# Nanobody mutations against a RelE family toxin

The target is a type II toxin-antitoxin system RelE family toxin from Cyanophyceae.

Target sequence: MTYTLQIPKTVQKQLQKISEPFHGQIIENLQQLKNDPRFGNAIKLKGSEGYRLRVGNYRILYDINDTEETITLRRIAHRREVYRSP

Starting nanobody, numbered sequentially: DVQLQASGGGSVQAGGSLRLSCVASQNALSDFFWGWYRQVPGSQRERVALIFDTVFFFAGSVEGRFTISRDNAKNSIYLQMNNLKPEDSAVYYCRAIVGTQYWGQGTQVTVSS

The two are predicted to dock like this:
């Protein structure tokens, strides 16, 4: 079962600012997320909605909608910056 | 392993068009994460256009002028480049990400004034 991945334009811009090799690694993990939205490195957040996926020093924040079988990315940022203002 | 072959480069006058092709050696490749990149000697490789799932990305400098498409039956992706400018001159590379990352050999695009 494969989920549909939705990446808003603001998140697309965040992803495109990330240099190699991390950009490619993040894309690999997004492909796996479509196959299993809760795979090994994903953590359900406490105190807020959504999930966090770790990719090296980067964090991917996202929501899962199991009824629609969709994953919506909210943020991709370096771990030092993931909770700072844009 | 997967081998990617990029082709379709050449010389063209400013304002012209070119269509690049990238073909993969295996039919079982996921074409979910494909991209075109370009590089001018002495610079880092620049992302030009990506396609993954229902999402397309274009570099700001090419948005509105370039389109990316895929043909899963031929294991191919294409980059249609319209209204070419001298600053688009570069070696263009295709990339696929299928569990791991694969790069094609480049194809030269030269746009003259």
């Amino acid at each position: 079962m494969t989920y549909t991945l939705q990446i808003p334009k603001t998140v697309q811009k965040q992803l495109q600012k990330i240099s190699e090799p991390f950009h490619g690694q993040i894309i690999e993990n997004l492909q796996q997320l479509k196959n299993d939205p809760r795979f090994g490195n994903a953590i359900k957040l406490k105190g807020s909605e959504g999930y966090r996926l770790r990719v090296g020093n980067y964090r991917i924040l996202y929501d899962i909608n199991d009824t629609e079988e969709t994953i919506t990315l909210r943020r991709i940022a370096h771990r030092r910056e993931v909770y700072r203002s844009p | 392993d997967v081998q990617l072959q990029a082709s379709g480069g050449g010389s063209v006058q400013a304002g012209g068009s070119l269509r690049l092709s990238c073909v993969a050696s295996q039919n079982a490749l996921s074409d979910f994460f494909w991209g075109w990149y370009r590089q001018v000697p002495g610079s880092q490789r620049e992302r030009v256009a990506l396609i993954f799932d229902t999402v397309f990305f274009f570099a700001g400098s090419v948005e509105g002028r370039f389109t990316i498409s895929r043909d899963n039956a031929k294991n191919s992706i294409y980059l249609q480049m319209n209204n070419l400018k001298p600053e688009d001159s570069a070696v263009y590379y295709c990339r696929a990400i299928v569990g791991t990352q694969y790069w094609g050999q480049g194809t030269q695009v030269t746009v003259s004034s």

All structures and outcomes here were computed, and none was measured.

## Histidine in place of Arg95, leucine in place of Val98

This CDR3 mutant came out behind the starting nanobody in the prediction. Arg95 had formed a salt bridge with target Glu20, while Val98 only grazed target Gln31. The mutant could not be placed reliably, but histidine, shorter and mostly uncharged, would probably struggle to keep that bridge.

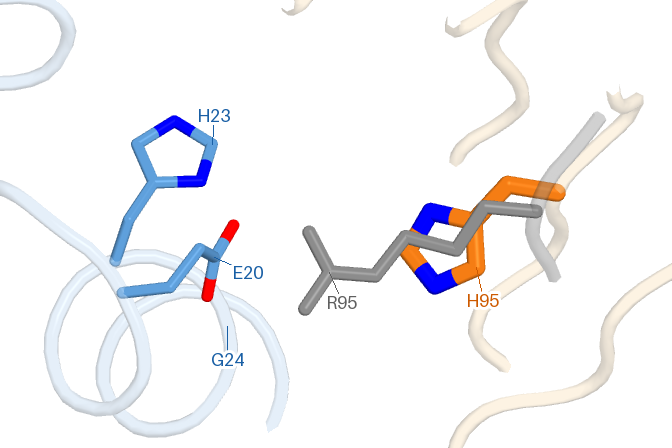
Histidine in place of Arg95 near target Glu20, His23 and Gly24, with the old side chain gray, the new one orange and target residues blue. These views use one predicted model apiece and draw its polar contacts as dashes; the text goes by what most predictions agree on, which may be fewer bonds.

## Proline in place of Asp53 and Val55, tryptophan in place of Phe56, valine in place of Ile97

The prediction put this mutant far behind, with no dependable pose. In CDR2, Asp53 had hydrogen-bonded to the target's Leu5 backbone and paired with its Lys34, and Val55 had rested on its Ile7 and Gln12. Proline can make neither polar interaction and may also have distorted the loop.

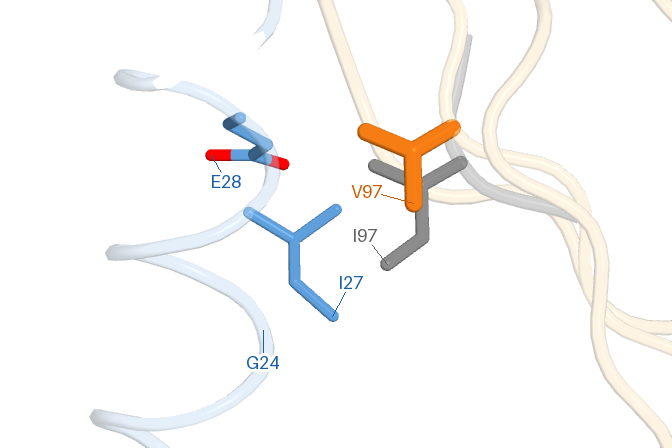
Valine in place of Ile97 beside target Gly24, Ile27 and Glu28.

## Methionine in place of Leu50, proline in place of Phe52, leucine in place of Phe57, serine in place of Ile97

These mutations were predicted to be strongly deleterious. Phe52 had covered target Ile7, Phe57 target Gln16, and Ile97 target Ile27 and Glu28. No clear binding mode emerged, plausibly because all three side chains shrank at once.

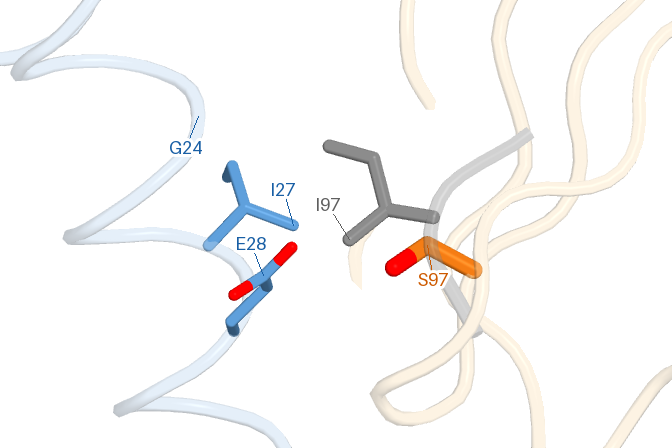
Serine in place of Ile97 beside target Gly24, Ile27 and Glu28.

## Aspartate in place of Phe33, methionine in place of Phe52 and Phe57, glutamine in place of Asp53

A weaker binder was expected here, and its placement was uncertain. Phe33 in CDR1 had lain against target Ile27, Leu30 and Gln31. Burying a charge on that largely nonpolar patch would be costly, and glutamine lacks the charge that paired Asp53 with target Lys34.

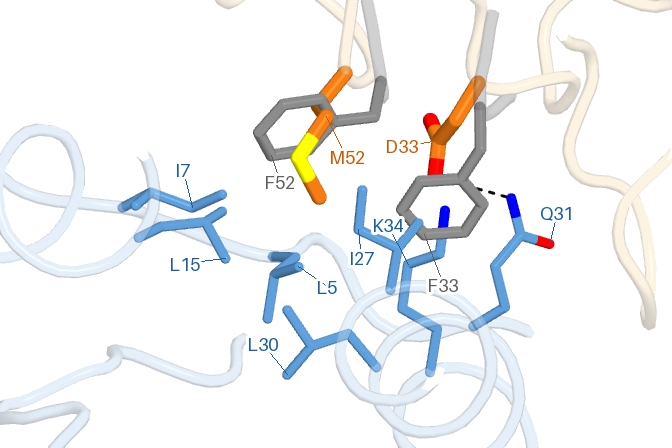
Methionine in place of Phe52 and aspartate in place of Phe33 near target Ile7, Ile27 and Leu30.

## Methionine in place of Phe57, phenylalanine in place of Ile97

This pair came out ahead in the prediction and became the parent sequence. Met57 lay against target Gln12 and Leu15, whereas Phe57 had met Gln16. Phe97 kept the contacts with target Ile27 and Glu28, added Gly24, and hydrogen-bonded through its backbone to Gln31. Glycine leaves room on a helix face, which may suit a flat ring.

Elsewhere, binder Tyr37 gained a hydrogen bond to target His23, while Asp53 lost its salt bridge. Neither mutation was tested alone.

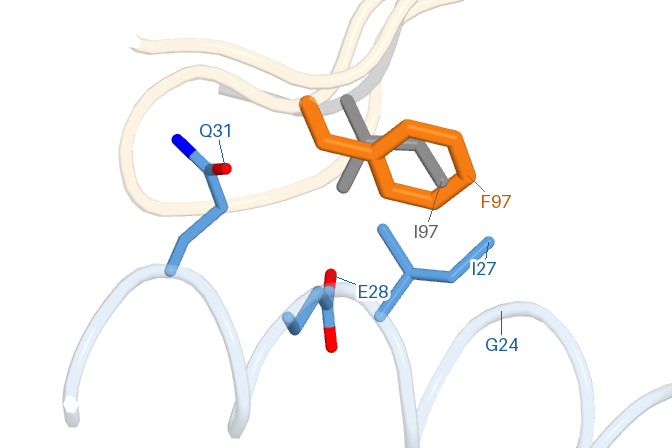
Phenylalanine in place of Ile97 beside target Gly24, Ile27, Glu28 and Gln31.

## Histidine in place of Leu50, glycine in place of Ala59

The mutant fell far behind the new parent sequence in the prediction, without a trustworthy pose. Leu50 had been touching target Ile27, a nonpolar neighbor that probably suits histidine poorly. Ala59 had no lasting target contact, though glycine could have loosened CDR2.

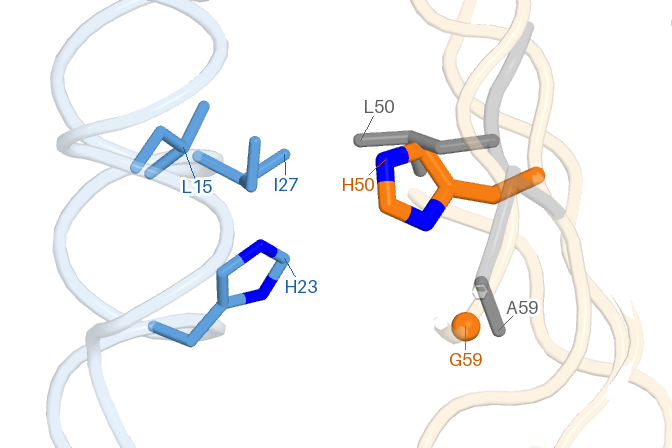
Histidine in place of Leu50 and glycine in place of Ala59, with target Leu15, His23 and Ile27.

## Leucine in place of Phe32 and Phe52, tyrosine in place of Phe33, glycine in place of Phe56

Together these were predicted to be deleterious. Phe33 had reached target Leu5, Ile7, Ile27, Leu30 and Gln31, but Tyr33 kept only Ile27, perhaps because its hydroxyl fitted poorly there. Leu32 lost hold of target Gln31. Leu52 still met target Leu5 and Ile7, so the more visible damage lay in CDR1.

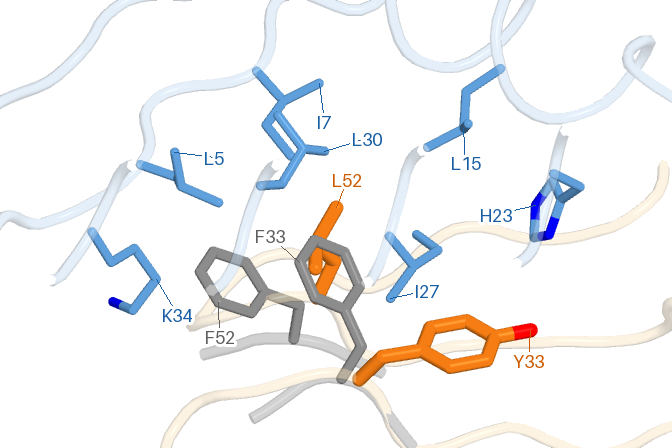
Tyrosine in place of Phe33 and leucine in place of Phe52 near target Leu5, Ile7, Ile27 and Leu30.

## Arginine in place of Leu50, serine in place of Met57, leucine in place of Phe58, tyrosine in place of Phe97

This mutant was expected to be a much weaker binder, and its position on the toxin was unresolved. Arginine brought a charge to a position that had touched target Ile27, and serine is probably too short to copy Met57's packing on target Gln12 and Leu15. The tyrosine's effect could not be separated from these.

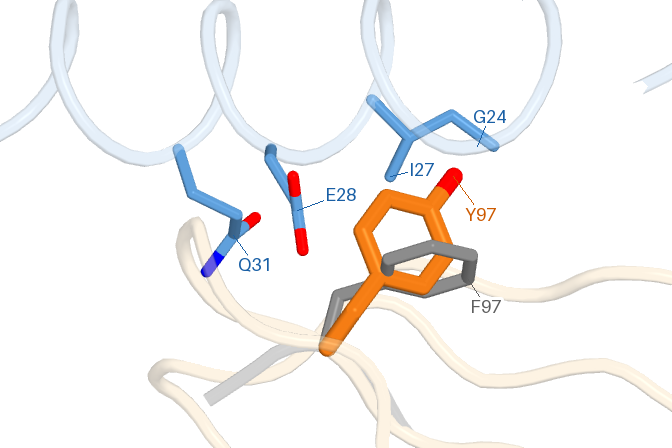
Tyrosine in place of Phe97, laid onto the parent's pose beside target Gly24, Ile27, Glu28 and Gln31.

## Isoleucine in place of Phe32 and Phe33, threonine in place of Val55, serine in place of Gln101

The prediction placed this mutant far ahead, making it the parent sequence. Ile32 kept the contact with target Gln31. Ile33 gave up target Leu5 and Ile7 but lay along Ile27, Leu30, Gln31 and Lys34, so a compact branched side chain may fit this helix well. Ser101 preserved the hydrogen bonds to target Glu28, while Thr55 only brushed the toxin.

Binder Asp31 also gained contact with target Thr2, and framework Arg47 gained a salt bridge to target Glu20 and a hydrogen bond to the Ile18 backbone. The improvement may therefore reflect a reseating of the whole nanobody.

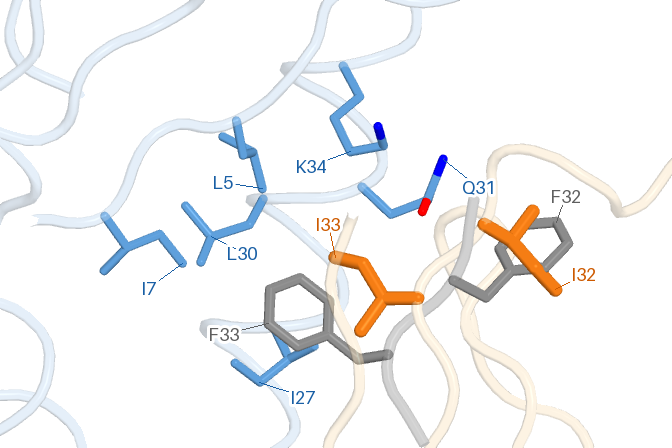
Isoleucine in place of Phe33 and Phe32 near target Ile27, Leu30, Gln31 and Lys34.

## Threonine in place of Asp31, isoleucine in place of Phe56

Against the updated parent sequence, these were predicted to be deleterious. Thr31 still touched target Thr2 but lacked Asp31's backbone hydrogen bond to target Lys34. Ile56 lost a marginal contact with target Gln12. Farther away, Arg47 let go of the target backbone at Gln16 and Ile18, suggesting a small shift in the pose.

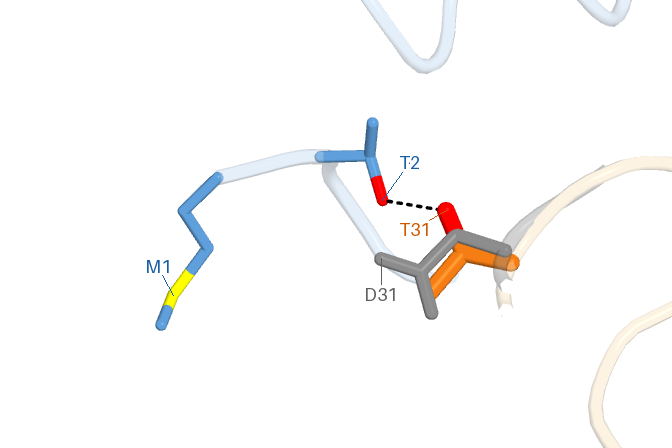
Threonine in place of Asp31 near target Met1 and Thr2.

## Tyrosine in place of Phe52, leucine in place of Phe58, threonine in place of Arg95, isoleucine in place of Phe97

A much weaker binder was expected, and no convincing complex was found. Arg95 by now paired with target Glu28, a salt bridge that threonine cannot make. Tyrosine added a hydroxyl where Phe52 had nestled among target Leu5, Ile7 and Ile27, and Ile97 undid part of an earlier gainful pair. Any of these could have contributed.

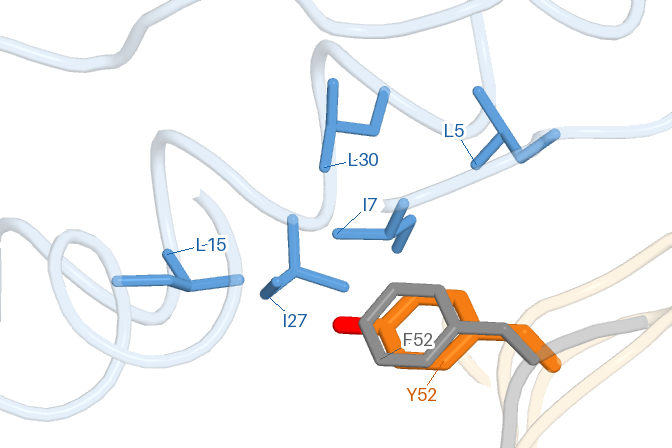
Tyrosine in place of Phe52, laid onto the parent's pose near target Leu5, Ile7 and Ile27.

## Threonine in place of Leu50, tryptophan in place of Phe58, lysine in place of Arg95, serine in place of Thr100

This combination came out behind in the prediction. Lys95 kept the positive charge yet only skimmed target Glu28, suggesting that the salt bridge needs arginine's reach and shape. Binder Ser101 also lost its backbone hydrogen bond to that glutamate. Trp58 retained the backbone bond to target Gln16, while Thr50 and Ser100 offered little contact.

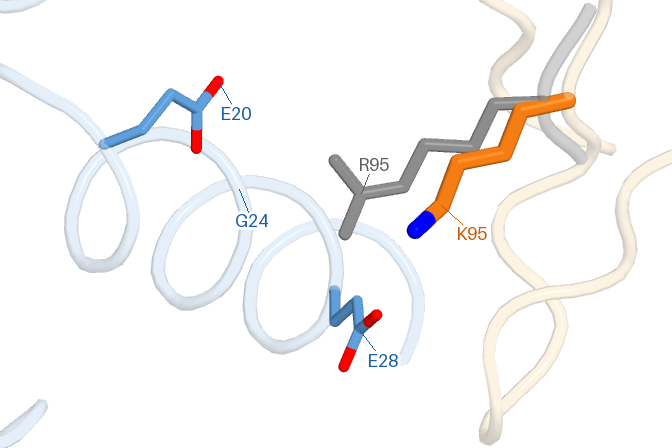
Lysine in place of Arg95 near target Glu20, Gly24 and Glu28.

## Isoleucine in place of Leu29, leucine in place of Ile32, valine in place of Ile33, arginine in place of Thr100

These mutations were predicted to be strongly deleterious. Val33, a carbon shorter than isoleucine, lost target Leu30 and Lys34 and the backbone hydrogen bond to Gln31. Leu32 made only glancing contact with that glutamine. Arg100 formed no salt bridge with target Glu28, and Arg95 lost its own. Small changes in CDR1 shape may have unsettled the wider interface.

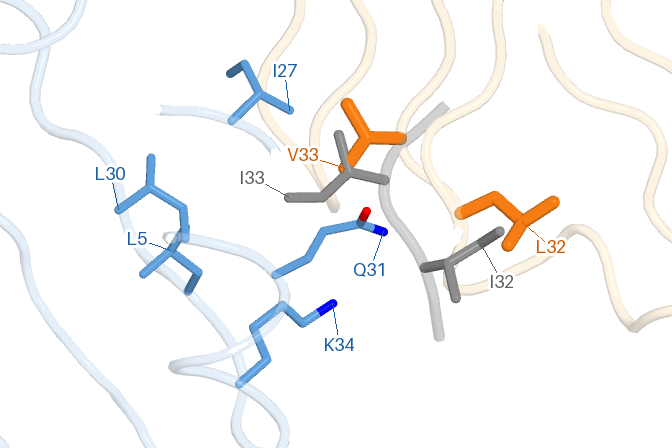
Valine in place of Ile33 and leucine in place of Ile32 near target Ile27, Leu30, Gln31 and Lys34.

## Aspartate in place of Ala28, asparagine in place of Asp31

This pair was predicted to be neutral, and the parent sequence was kept. Binder position 28 stayed clear of the toxin. Asn31 reproduced both the packing on target Thr2 and the backbone hydrogen bond to target Lys34, so shape seems to matter more than charge there.

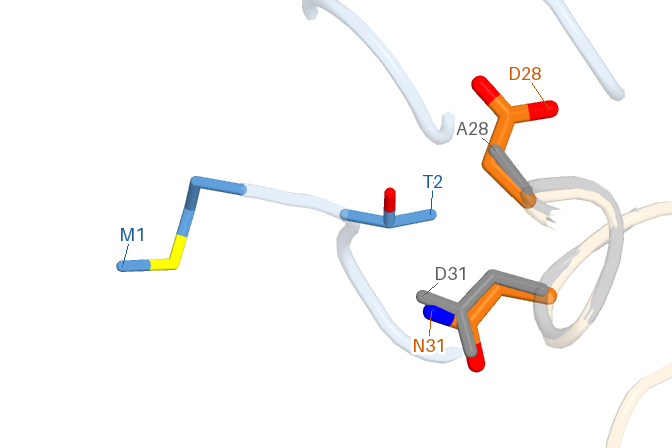
Asparagine in place of Asp31 and aspartate in place of Ala28, with target Met1 and Thr2.

## Leucine in place of Gly99, asparagine in place of Ser101

The mutant came out far behind in the prediction. Asn101 lost the hydrogen bonds that Ser101 had made to target Glu28. Gly99 had sat lightly against target Glu28, Gln31 and Gln32, whereas Leu99 only grazed Gln32. Since the longer Gln101 had also bonded to Glu28, size at 101 is an unlikely explanation, and losing glycine may have reshaped CDR3.

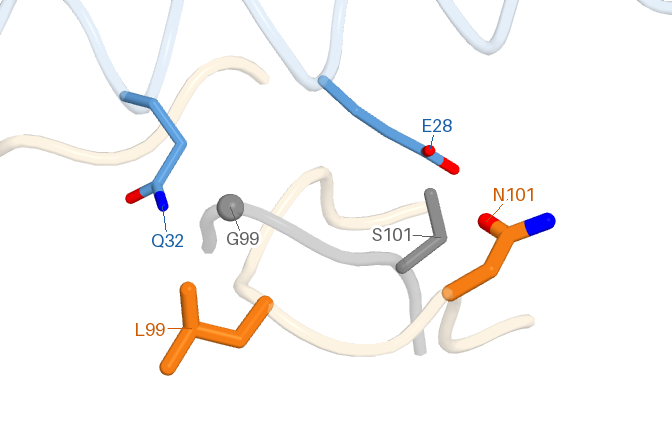
Leucine in place of Gly99 and asparagine in place of Ser101 near target Glu28 and Gln32.

## Phenylalanine in place of Leu50, serine in place of Phe52, arginine in place of Asp53, threonine in place of Gly99

This set was expected to give a much weaker binder. Ser52 abandoned target Leu5, Ile7 and Ile27, although Phe50 picked up the latter two. Arg53 hydrogen-bonded to target Thr4 but lost Asp53's bond to the Leu5 backbone and its salt bridge to Lys34, which arginine would tend to repel. Thr99 made no lasting contact.

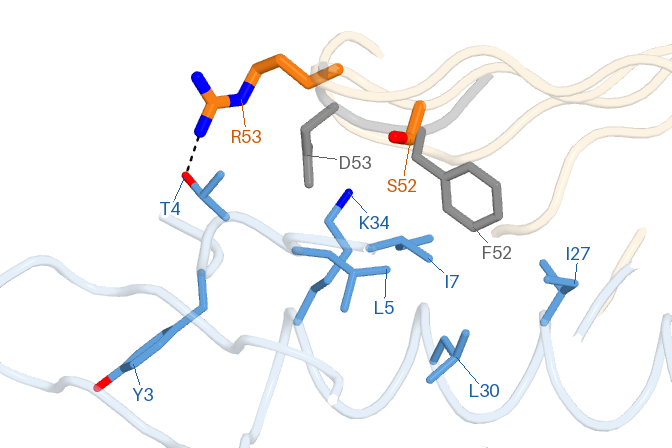
Arginine in place of Asp53 and serine in place of Phe52 near target Thr4, Leu5, Ile7 and Lys34.

## Glutamate in place of Asp31, tyrosine in place of Phe58

The prediction put this pair behind. Glu31 added a hydrogen bond to target Thr2, and its backbone bonded to target Gln31 instead of Lys34. Tyr58 kept the backbone bond to target Gln16. The contacts do not clearly explain the decline.

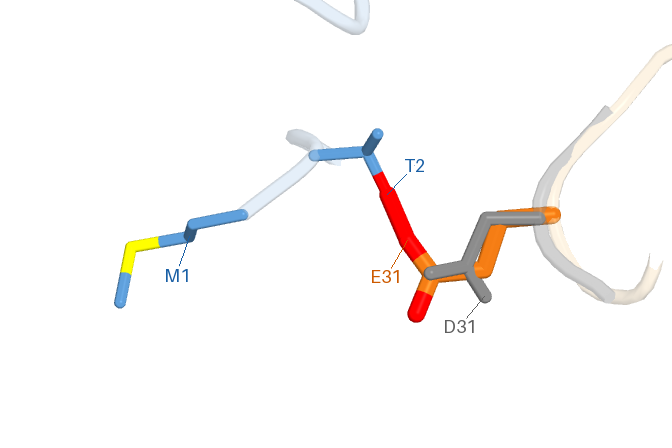
Glutamate in place of Asp31 near target Met1 and Thr2.

## Tryptophan in place of Leu50, valine in place of Asp53

These were predicted to be strongly deleterious, leaving no reliable pose. Valine cannot supply Asp53's polar links to target Leu5 and Lys34. Leu50 had only brushed target His23 and Ile27, but tryptophan may have been too bulky for that space.

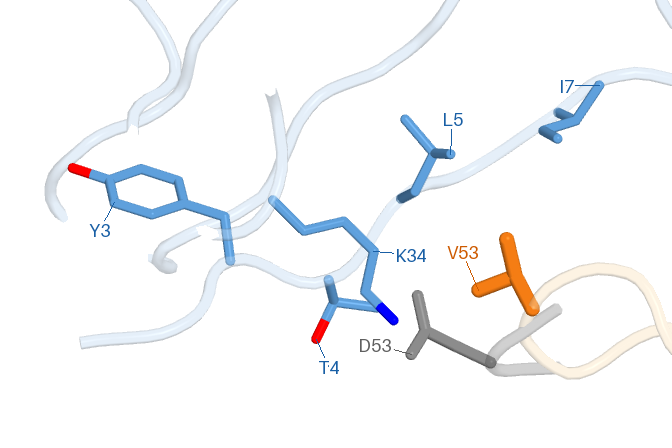
Valine in place of Asp53 near target Thr4, Leu5 and Lys34.

## Glycine in place of Ile33, asparagine in place of Gly99

A weaker binder was expected. Gly33 retained the backbone hydrogen bond to target Gln31 but lost all side-chain packing on that helix, and Asn99 had no consistent contact. Binder Phe52 gained target Leu30 and Gln31, perhaps partly filling the gap.

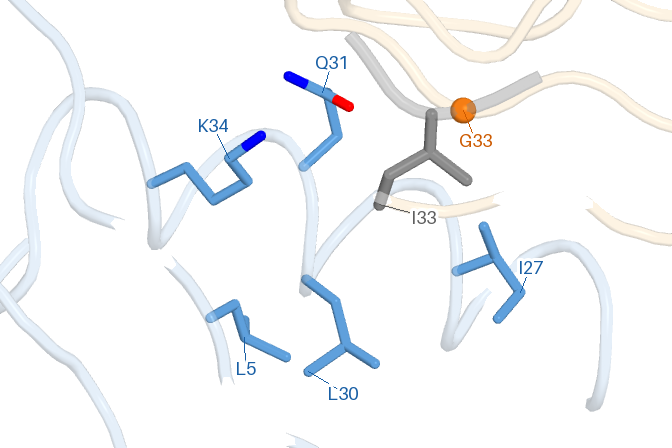
Glycine in place of Ile33 near target Ile27, Leu30, Gln31 and Lys34.

## What this target wants from a binder

The best design carried Ile32, Ile33, Thr55, Met57, Phe97 and Ser101. It came out far ahead of the starting nanobody in the prediction, with a confidently modelled interface.

Final sequence: DVQLQASGGGSVQAGGSLRLSCVASQNALSDIIWGWYRQVPGSQRERVALIFDTTFMFAGSVEGRFTISRDNAKNSIYLQMNNLKPEDSAVYYCRAFVGTSYWGQGTQVTVSS

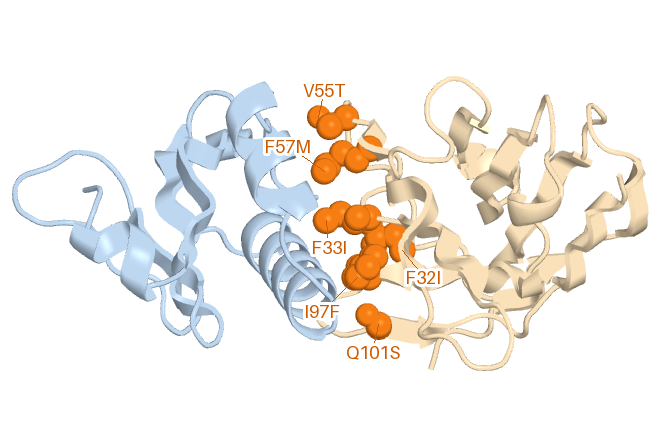
The final complex, with the target pale blue, the binder pale orange and the side chains that differ from the start as orange spheres.

The predictions favored nonpolar side chains around target Ile27: Ile33 along the helix, Phe52 reaching across to target Leu5 and Ile7, and Phe97 extending to target Glu28. Beside these, Ile32 covered target Gln31, and Met57 lay on target Gln12, Leu15 and Gln16.

Around that core, they favored well-matched polar partners. Asp53 engaged the target's Leu5 backbone and Lys34, while Arg95 and Ser101 held its Glu28. Framework Arg47 bound target Glu20, His23 and the backbone at Gln16 and Ile18. Aspartate and asparagine both appeared to suit binder position 31.

The predictions disfavored mutants that shrank Ile33 or Phe52, put charges or hydroxyls into the nonpolar core, or replaced Leu50, Asp53, Arg95 or Gly99. Because mutations always came in groups, these preferences for individual positions remain inferences.